# Mutating a minibinder against an Actinoplanes PH domain protein

The target is a PH domain-containing protein from Actinoplanes regularis, and the sequence here may be just one domain of it.

Target sequence: MHDGKTDGDSFTTRGGVAFVDRAATPQRLEPAPAGGWYVTWPFARLRVDAHGVEIASMFGDVTVTRDNLVSISRFRRVPVLSDGFKFVVADRDDAVVFWALNPSTVLRRLREHHWPVRGDA

Starting minibinder, 74 residues: QSLLDNYSLSVAPGKNELLTLVFKRKGDNLYVYMDMVKGDKVKEETLIVPIEDESDADTLFRAAREAYKVYKAN

Predicted structure:
Amino acid sequence: MHDGKTDGDSFTTRGGVAFVDRAATPQRLEPAPAGGWYVTWPFARLRVDAHGVEIASMFGDVTVTRDNLVSISRFRRVPVLSDGFKFVVADRDDAVVFWALNPSTVLRRLREHHWPVRGDA
Amino acid sequence: QSLLDNYSLSVAPGKNELLTLVFKRKGDNLYVYMDMVKGDKVKEETLIVPIEDESDADTLFRAAREAYKVYKAN
Repeated sequence: MHDGKTDGDSFTTRGGVAFVDRAATPQRLEPAPAGGWYVTWPFARLRVDAHGVEIASMFGDVTVTRDNLVSISRFRRVPVLSDGFKFVVADRDDAVVFWALNPSTVLRRLREHHWPVRGDA
Repeated sequence: QSLLDNYSLSVAPGKNELLTLVFKRKGDNLYVYMDMVKGDKVKEETLIVPIEDESDADTLFRAAREAYKVYKAN
């Protein structure tokens, strides 16, 4: 990634996003009923710091806080085909998957800020 | 610059809805040609977004967000 900015306690990177059913797995992609199924890089952006995770896209922003977080899980079908992170938060009926070009960096930054990341969904 | 030449995106924001964006650079501006379908309604709009001192990815991101706002307002 050419423009993954780090400024003190904040990490930002670009990628894609998909809105899926909360029960979706990488093997069974169940789209969210609301539409706007997904966009690829560069139409989504992830920001991680100690206070929250923000997933921004052309469709709007999803804000993850310690209070609304239900789960974060690694979301990949096969190691080189697609690789991302599924966020489930209490105040949404869907889940948001952020597709990362730099998943190892994203995972490290989430963990450095103590965001719990589970294995594959 | 190559990202800003004839890049296109289609999304289905809801049932019976389709938004298609075609991005073309013309000088210092990015033209965003919008085709908006909502049920039986079909509408075309063109946005002109200035290209700022930012990456091509930032320009596309910013332009797509503005286009979606226009789509939602129509």

The site combines strand residues (Arg14, Ala44, Arg45, Ala56, Ser57 and Asp61) with two largely hydrophobic loop stretches, Gly35 to Phe43 and Met58 to Gly60. The binder meets it mainly with a helix and its first two strands. All structures and binding effects here are computed rather than measured, so they may be mistaken.

Every mutation is made in the binder. Each mutant is built on, and compared with, the best design so far, which we call the template.

## Alanine 57 to arginine

Ala57, in the binder's helix, rests against the target's Trp41 and Pro42. With arginine there, predicted engagement of the target falls sharply. The mutant cannot be placed reliably, so there are no new contacts to read. A long, charged side chain probably fits poorly here, especially with the target's Arg14 nearby. We keep alanine.

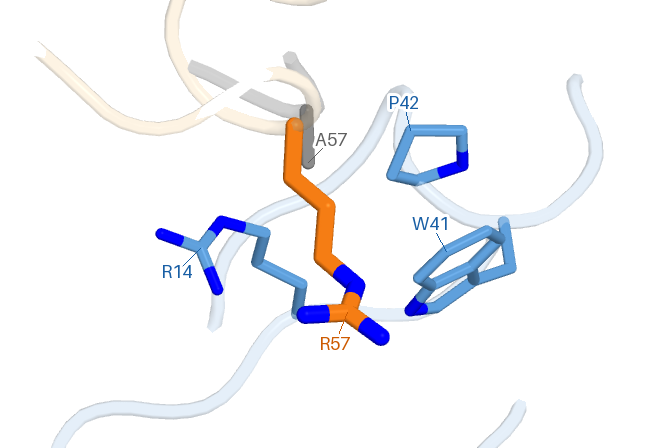
Alanine 57 to arginine near the target's Arg14, Trp41 and Pro42, with the old side chain gray, the new one orange and target residues blue. Each close-up shows one of several predicted models, with close polar atoms joined by dashes; a bond that most other predictions lack is treated as absent in the text.

## Leucine 9 to glutamate

Leu9, on the first strand, lies against the target's Val39, Phe43 and Met58. Versus the template, the glutamate mutant is predicted to bind about equally well. Glu9 still touches Phe43 and hydrogen-bonds to the side chain and backbone of the target's Thr40, while the binder's Val11 picks up Val39. The polar bonds may just repay the lost hydrophobic contact. Leucine stays.

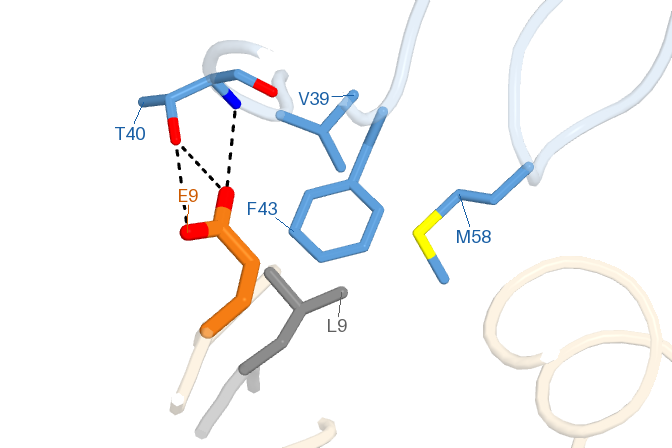
Leucine 9 to glutamate, with the target's Val39, Thr40, Phe43 and Met58.

## Alanine 64 to glycine

The methyl group of Ala64 points from the helix toward the target's Phe43 and Met58. Removing it enhances predicted binding. Gly64 only grazes those residues, but the binder's Ser55 now hydrogen-bonds to the target's Arg14, and the binder's Tyr68 reaches the target's Trp37, although Leu9 lets go of Met58. Glycine usually costs helix stability, so I suspect the gain comes from letting the helix settle more comfortably against the target. This mutant becomes the template.

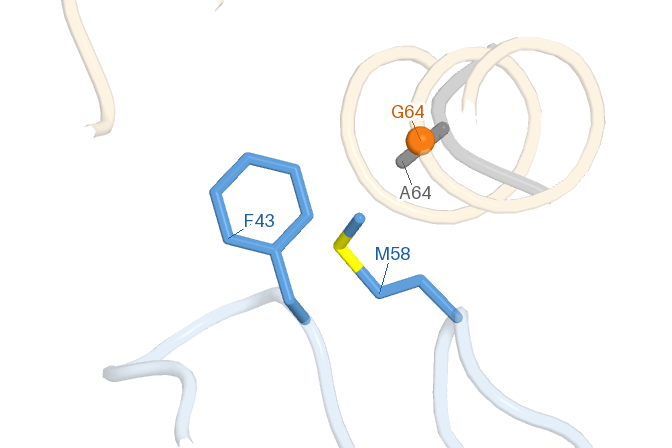
Alanine 64 to glycine, with the target's Phe43 and Met58.

## Glycine 64 to methionine

Gly64 makes only glancing contact with the target's Phe43 and Met58. Engagement by the methionine mutant is predicted to drop steeply, and no dependable binding arrangement emerges. Methionine suits these neighbors chemically, but there is probably no room for it. Glycine remains.

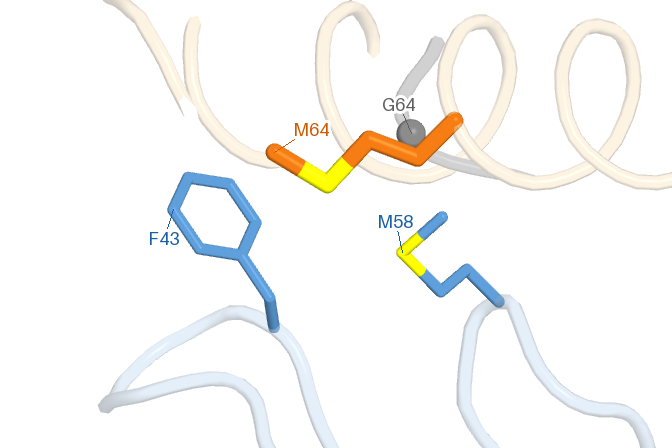
Glycine 64 to methionine, with the target's Phe43 and Met58.

## Phenylalanine 61 to tyrosine

The binder's Phe61 extends from the helix across the target's Phe43, Ala44, Arg45, Ala56 and Ser57. Against the template, the tyrosine mutant is expected to bind worse. Tyr61 retains only Phe43 and Ser57, and the bond from the binder's Ser55 to the target's Arg14 disappears. The added hydroxyl seems to keep the ring from seating fully. We keep phenylalanine.

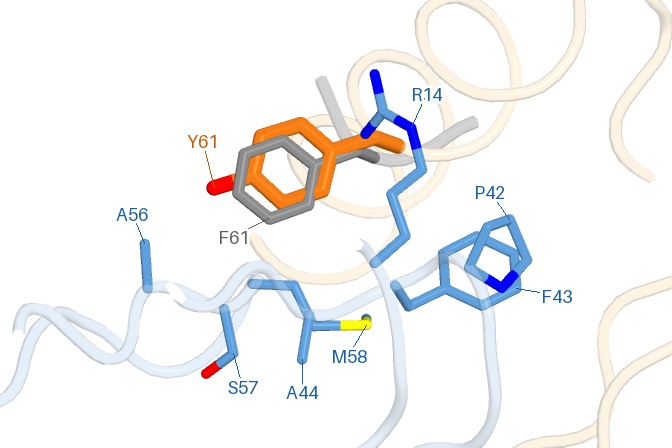
Phenylalanine 61 to tyrosine, with the target's Arg14, Pro42, Phe43, Ala44, Ala56, Ser57 and Met58.

## Valine 11 to leucine

Val11, on the first strand, touches the target's Phe59. Changing it to leucine has no net effect on predicted binding. Leu11 holds Phe59 and adds the target's Val39 and Met58, so extra hydrophobic contact alone does not appear to pay here. The template is unchanged.

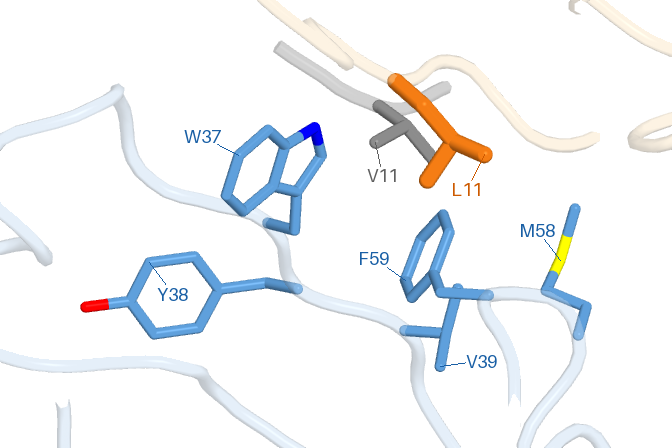
Valine 11 to leucine, with the target's Trp37, Tyr38, Val39, Met58 and Phe59.

## Leucine 60 to isoleucine

The binder's Leu60, in the helix, covers the target's Pro42 and Phe43. With isoleucine, modelled engagement weakens. Ile60 keeps Phe43 but loses Pro42. The two side chains are the same size, so shape is the likely cause: isoleucine branches next to the backbone and may not span the same surface. Leucine is retained.

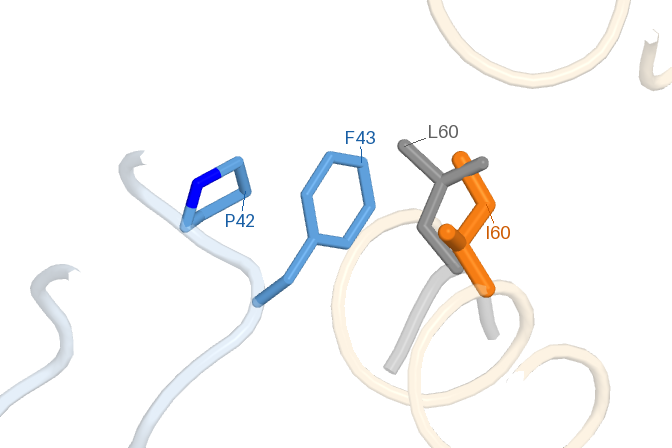
Leucine 60 to isoleucine, with the target's Pro42 and Phe43.

## Leucine 60 to tryptophan and glycine 64 to glutamate

The binder's Leu60 sits on the target's Pro42 and Phe43, and Gly64, a helical turn along, skims Phe43 and Met58. Versus the template, the double mutant is predicted to bind far worse, and its position on the target is uncertain. Tryptophan could crowd the loop, and glutamate could force a charge into a tight hydrophobic space. We cannot separate the effects, and neither mutation is kept.

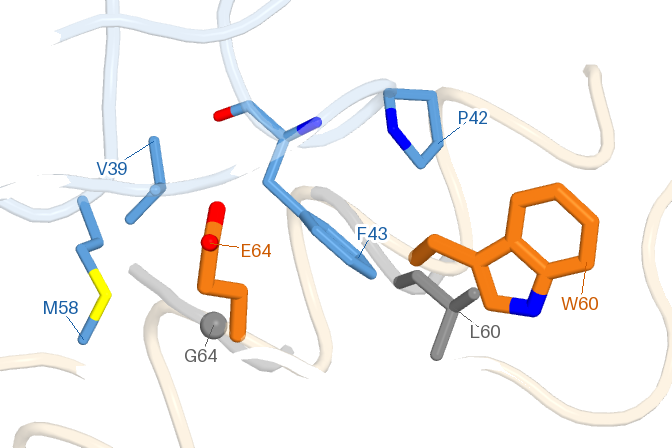
Leucine 60 to tryptophan and glycine 64 to glutamate, with the target's Val39, Pro42, Phe43 and Met58.

## Glycine 64 to tyrosine

Here Gly64, lying lightly over the target's Phe43 and Met58, gives way to an aromatic ring. The predicted result is a severe impairment of binding, with no trustworthy model of the complex. As with methionine, the bulk probably holds the helix off the target. Glycine stays.

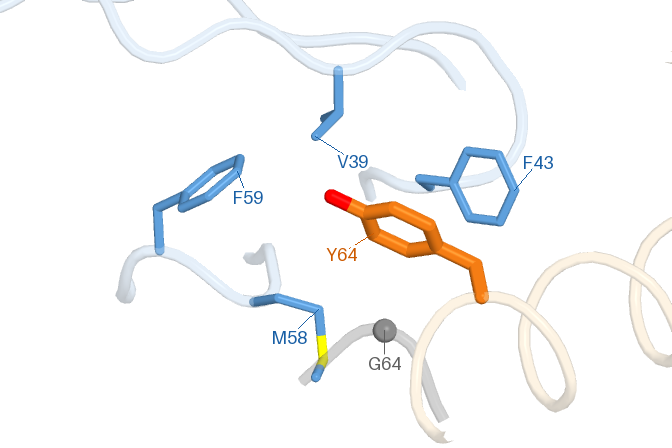
Glycine 64 to tyrosine, with the target's Val39, Phe43, Met58 and Phe59.

## Valine 11 to threonine

Val11 contacts the target's Phe59, and threonine has nearly its shape, with a hydroxyl replacing a methyl. Predicted engagement strengthens. Thr11 keeps Phe59, leans on the target's Tyr38 and hydrogen-bonds to its backbone. Elsewhere, the binder's Tyr7 gains the target's Pro42 and Leu9 regains Met58, while Ser55 releases Arg14. The bond to Tyr38, which neither valine nor leucine side chains can make, plausibly anchors the strand. This is the new template.

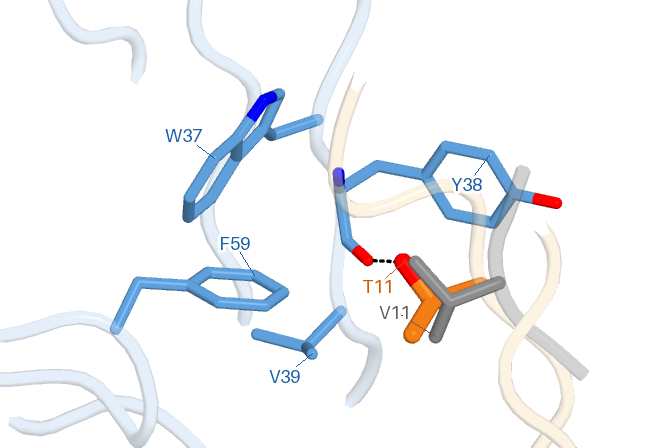
Valine 11 to threonine, with the target's Trp37, Tyr38, Val39 and Phe59.

## Leucine 21 to phenylalanine

Leu21, on the second strand, just brushes the target's Met58. Compared with the template, the phenylalanine mutant is computed to bind worse. Phe21 makes fuller contact with Met58, but the binder's Tyr7 loses the target's Pro42. The ring may gain its contact by nudging the neighboring strand out of place. We keep leucine.

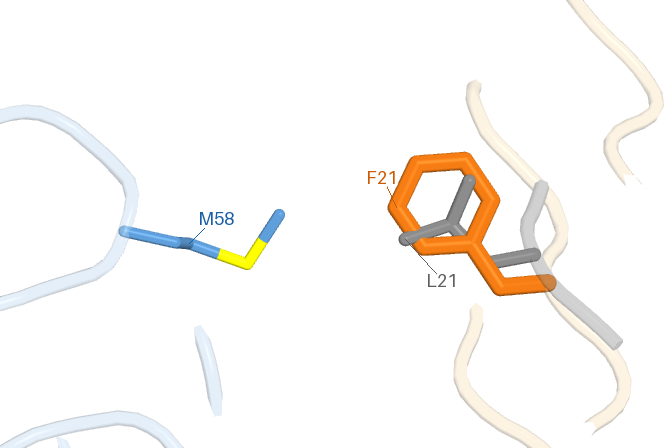
Leucine 21 to phenylalanine, with the target's Met58.

## Tyrosine 7 to phenylalanine and proline 13 to alanine

On the first strand, Tyr7 lies against the target's Pro42 and Phe43 and hydrogen-bonds to the backbone of Trp41, while the backbone of Pro13 bonds to the target's Trp37. Together the mutations enhance predicted binding. Phe7 keeps the ring contacts without the hydrogen bond. Ala13 trades proline's bond for close contact with the target's Gly35 and Trp37, and the binder's Thr11, Glu17 and Leu19 also gather around Trp37. This mutant alone cannot assign the credit, and both mutations enter the template.

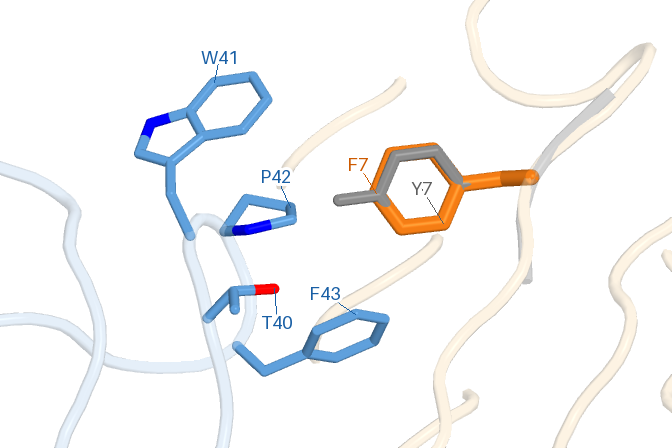
Tyrosine 7 to phenylalanine, with the target's Thr40, Trp41, Pro42 and Phe43.

## Phenylalanine 7 to tyrosine

Phe7 rests on the target's Pro42 and Phe43, and this mutation restores its hydroxyl while leaving Ala13 in place. Modelled engagement is essentially unchanged. The bond to the target's Trp41 backbone returns, perhaps worth no more than the bonds to water it replaces. That points to Ala13 as the main source of the previous gain, possibly because losing proline lets the strand adapt to Trp37. Phe7 stays.

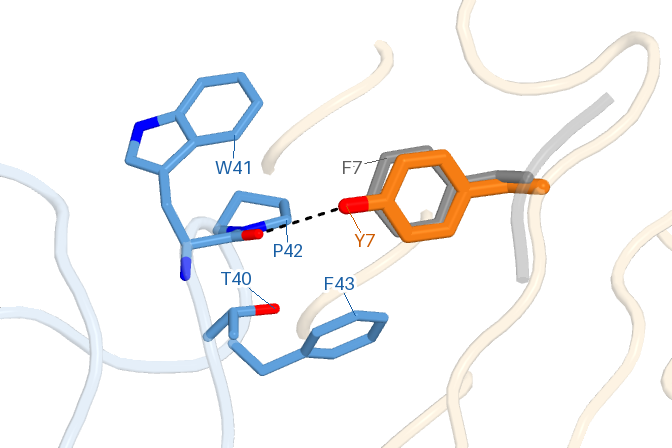
Phenylalanine 7 to tyrosine, with the target's Thr40, Trp41, Pro42 and Phe43.

## Glutamate 17 to proline and glycine 64 to aspartate

Glu17, on the second strand, touches the target's Trp37, and Gly64 grazes the target's Phe43 and Met58. Versus the template, this mutant is predicted to bind much worse. Pro17 makes no lasting contact, and Asp64 presses against Phe43 and Met58. The binder's Leu9, Thr11 and Leu19 lose their packing against the target's Met58, Tyr38 and Trp37, respectively. A distorted strand, a buried charge or both could be responsible. Neither mutation is carried forward.

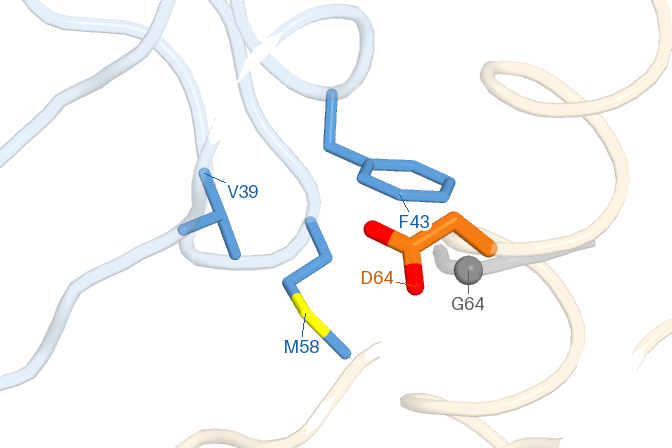
Glycine 64 to aspartate, with the target's Val39, Phe43 and Met58.

## Glycine 14 to serine

The binder's Gly14, at the end of the first strand, skims the target's Gly35 and Gly36. Changing it to serine enhances predicted binding. Ser14 itself has no stable contact with the target, and the binder's Glu17 leaves Trp37, but Ala13 gains a backbone-to-backbone hydrogen bond with Gly36. The effect looks indirect: serine is less flexible than glycine and may hold its neighbor in position for that bond. Ser14 joins the template.

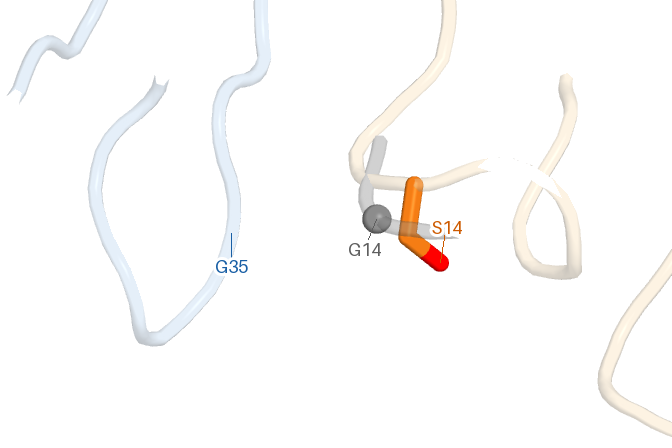
Glycine 14 to serine, with the target's Gly35.

## Phenylalanine 61 to leucine

The binder's Phe61 spans the target's Phe43, Ala44, Arg45, Ala56 and Ser57. With leucine, predicted engagement wanes. Leu61 touches Phe43, Ser57 and Met58 but, like tyrosine, misses Ala44, Arg45 and Ala56. The binder's Leu21 gains the target's Met58 as Tyr68 loses it, and the binder's Arg65 approaches the like-charged Arg45. This surface seems to need a flat, unsubstituted ring, and phenylalanine stays.

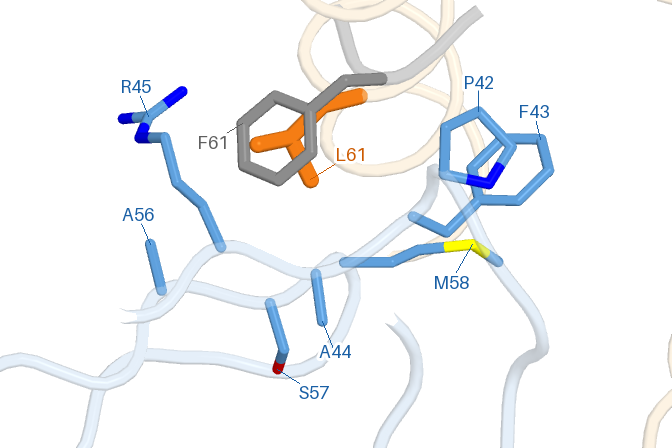
Phenylalanine 61 to leucine, with the target's Pro42, Phe43, Ala44, Arg45, Ala56, Ser57 and Met58.

## Glycine 64 to alanine and tyrosine 68 to leucine

In the helix, Gly64 lightly meets the target's Phe43 and Met58, while Tyr68 lies against Trp37, Met58 and Phe59 and hydrogen-bonds to Trp37. Against the template, the pair is expected to bind far worse. Ala64 contacts Phe43 and Met58, and Leu68 keeps Met58 and Phe59 but loses Trp37. The binder's Thr11, Ala13 and Leu19 lose their packing against the target's Tyr38, Gly35 and Trp37, respectively. Alanine was already less favorable than glycine, so we cannot blame Leu68 alone. Both mutations are dropped.

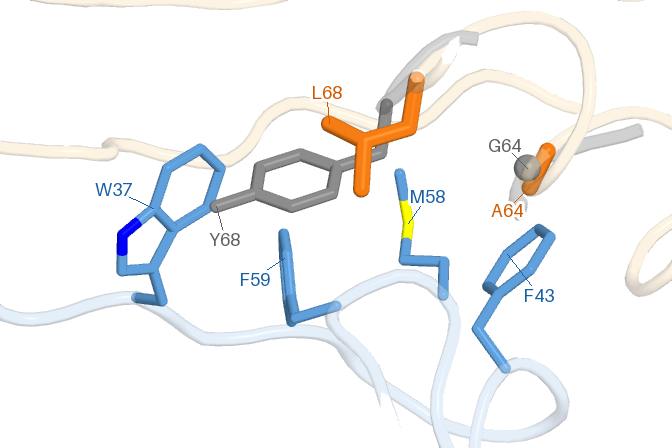
Tyrosine 68 to leucine and glycine 64 to alanine, with the target's Trp37, Phe43, Met58 and Phe59.

## Alanine 13 to lysine

Ala13 nestles against the target's Gly35 and Trp37 and bonds, backbone to backbone, with Gly36. Lysine brings no net change in predicted binding. All those contacts persist, suggesting that the backbone does the work and the longer side chain can extend into solvent. We keep alanine.

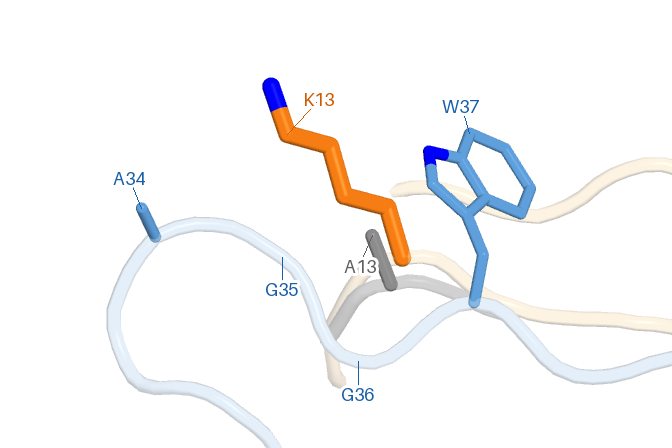
Alanine 13 to lysine, with the target's Ala34, Gly35, Gly36 and Trp37.

## Leucine 21 to tyrosine

Leu21 has only a faint contact with the target's Met58. Engagement by the tyrosine mutant is predicted to fall sharply. Tyr21 lies against Met58, but the backbone bond between the binder's Ala13 and the target's Gly36 is lost. As with phenylalanine, a ring here seems to disturb the first strand, though the contacts do not fully explain so large a drop. Leucine stays.

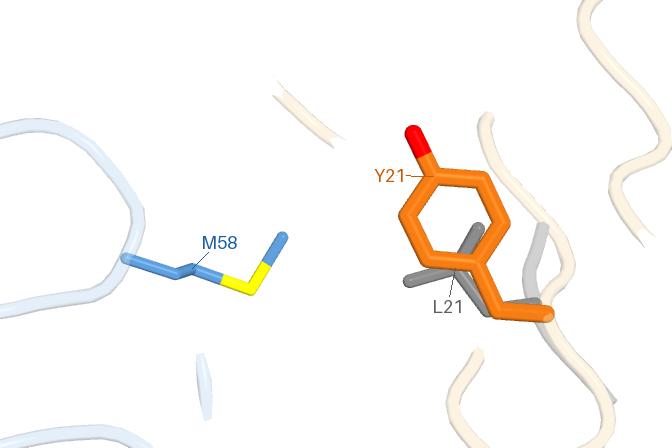
Leucine 21 to tyrosine, with the target's Met58.

## The final design and what the target wants

The best design overall carries alanine 64 to glycine, valine 11 to threonine, tyrosine 7 to phenylalanine, proline 13 to alanine and glycine 14 to serine. It is predicted to bind far better than the starting design, with a confidently modelled interface.

Final sequence: QSLLDNFSLSTAASKNELLTLVFKRKGDNLYVYMDMVKGDKVKEETLIVPIEDESDADTLFRAGREAYKVYKAN

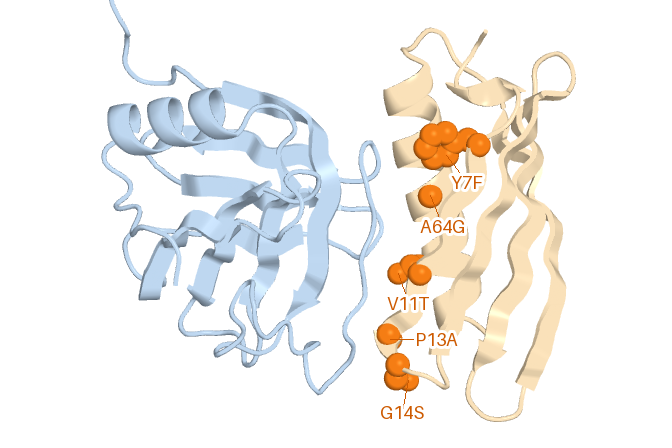
The final complex, with the target pale blue, the binder pale orange and the side chains that differ from the start as orange spheres.

The predictions favor a closely fitted hydrophobic face over the target's Pro42, Phe43 and Met58. On the binder's helix, that means phenylalanine at 61, leucine at 60, a small residue at 57 and glycine at 64. The binder's Tyr68 links the target's Trp37, Met58 and Phe59, though it is never mutated alone. At the rim, the binder's Asp58 forms salt bridges with the target's Arg14 and Arg45, and its Arg65 with the target's Asp61; these are untested.

Along the first strand, the predictions favor hydrogen bonds to the backbone of the target's loop: threonine at binder position 11 for Tyr38, and a residue such as alanine or lysine at 13, followed by serine, for Gly36. Position 7 accepts phenylalanine or tyrosine, and position 9 leucine or glutamate.

They disfavor arginine at binder position 57, reshaping the side chains at 60 or 61, aromatic rings at 21 and bulk at 64. Around the target's Met58 in particular, added contact does not by itself improve predicted binding, and leaving room appears to serve the rest of the interface better.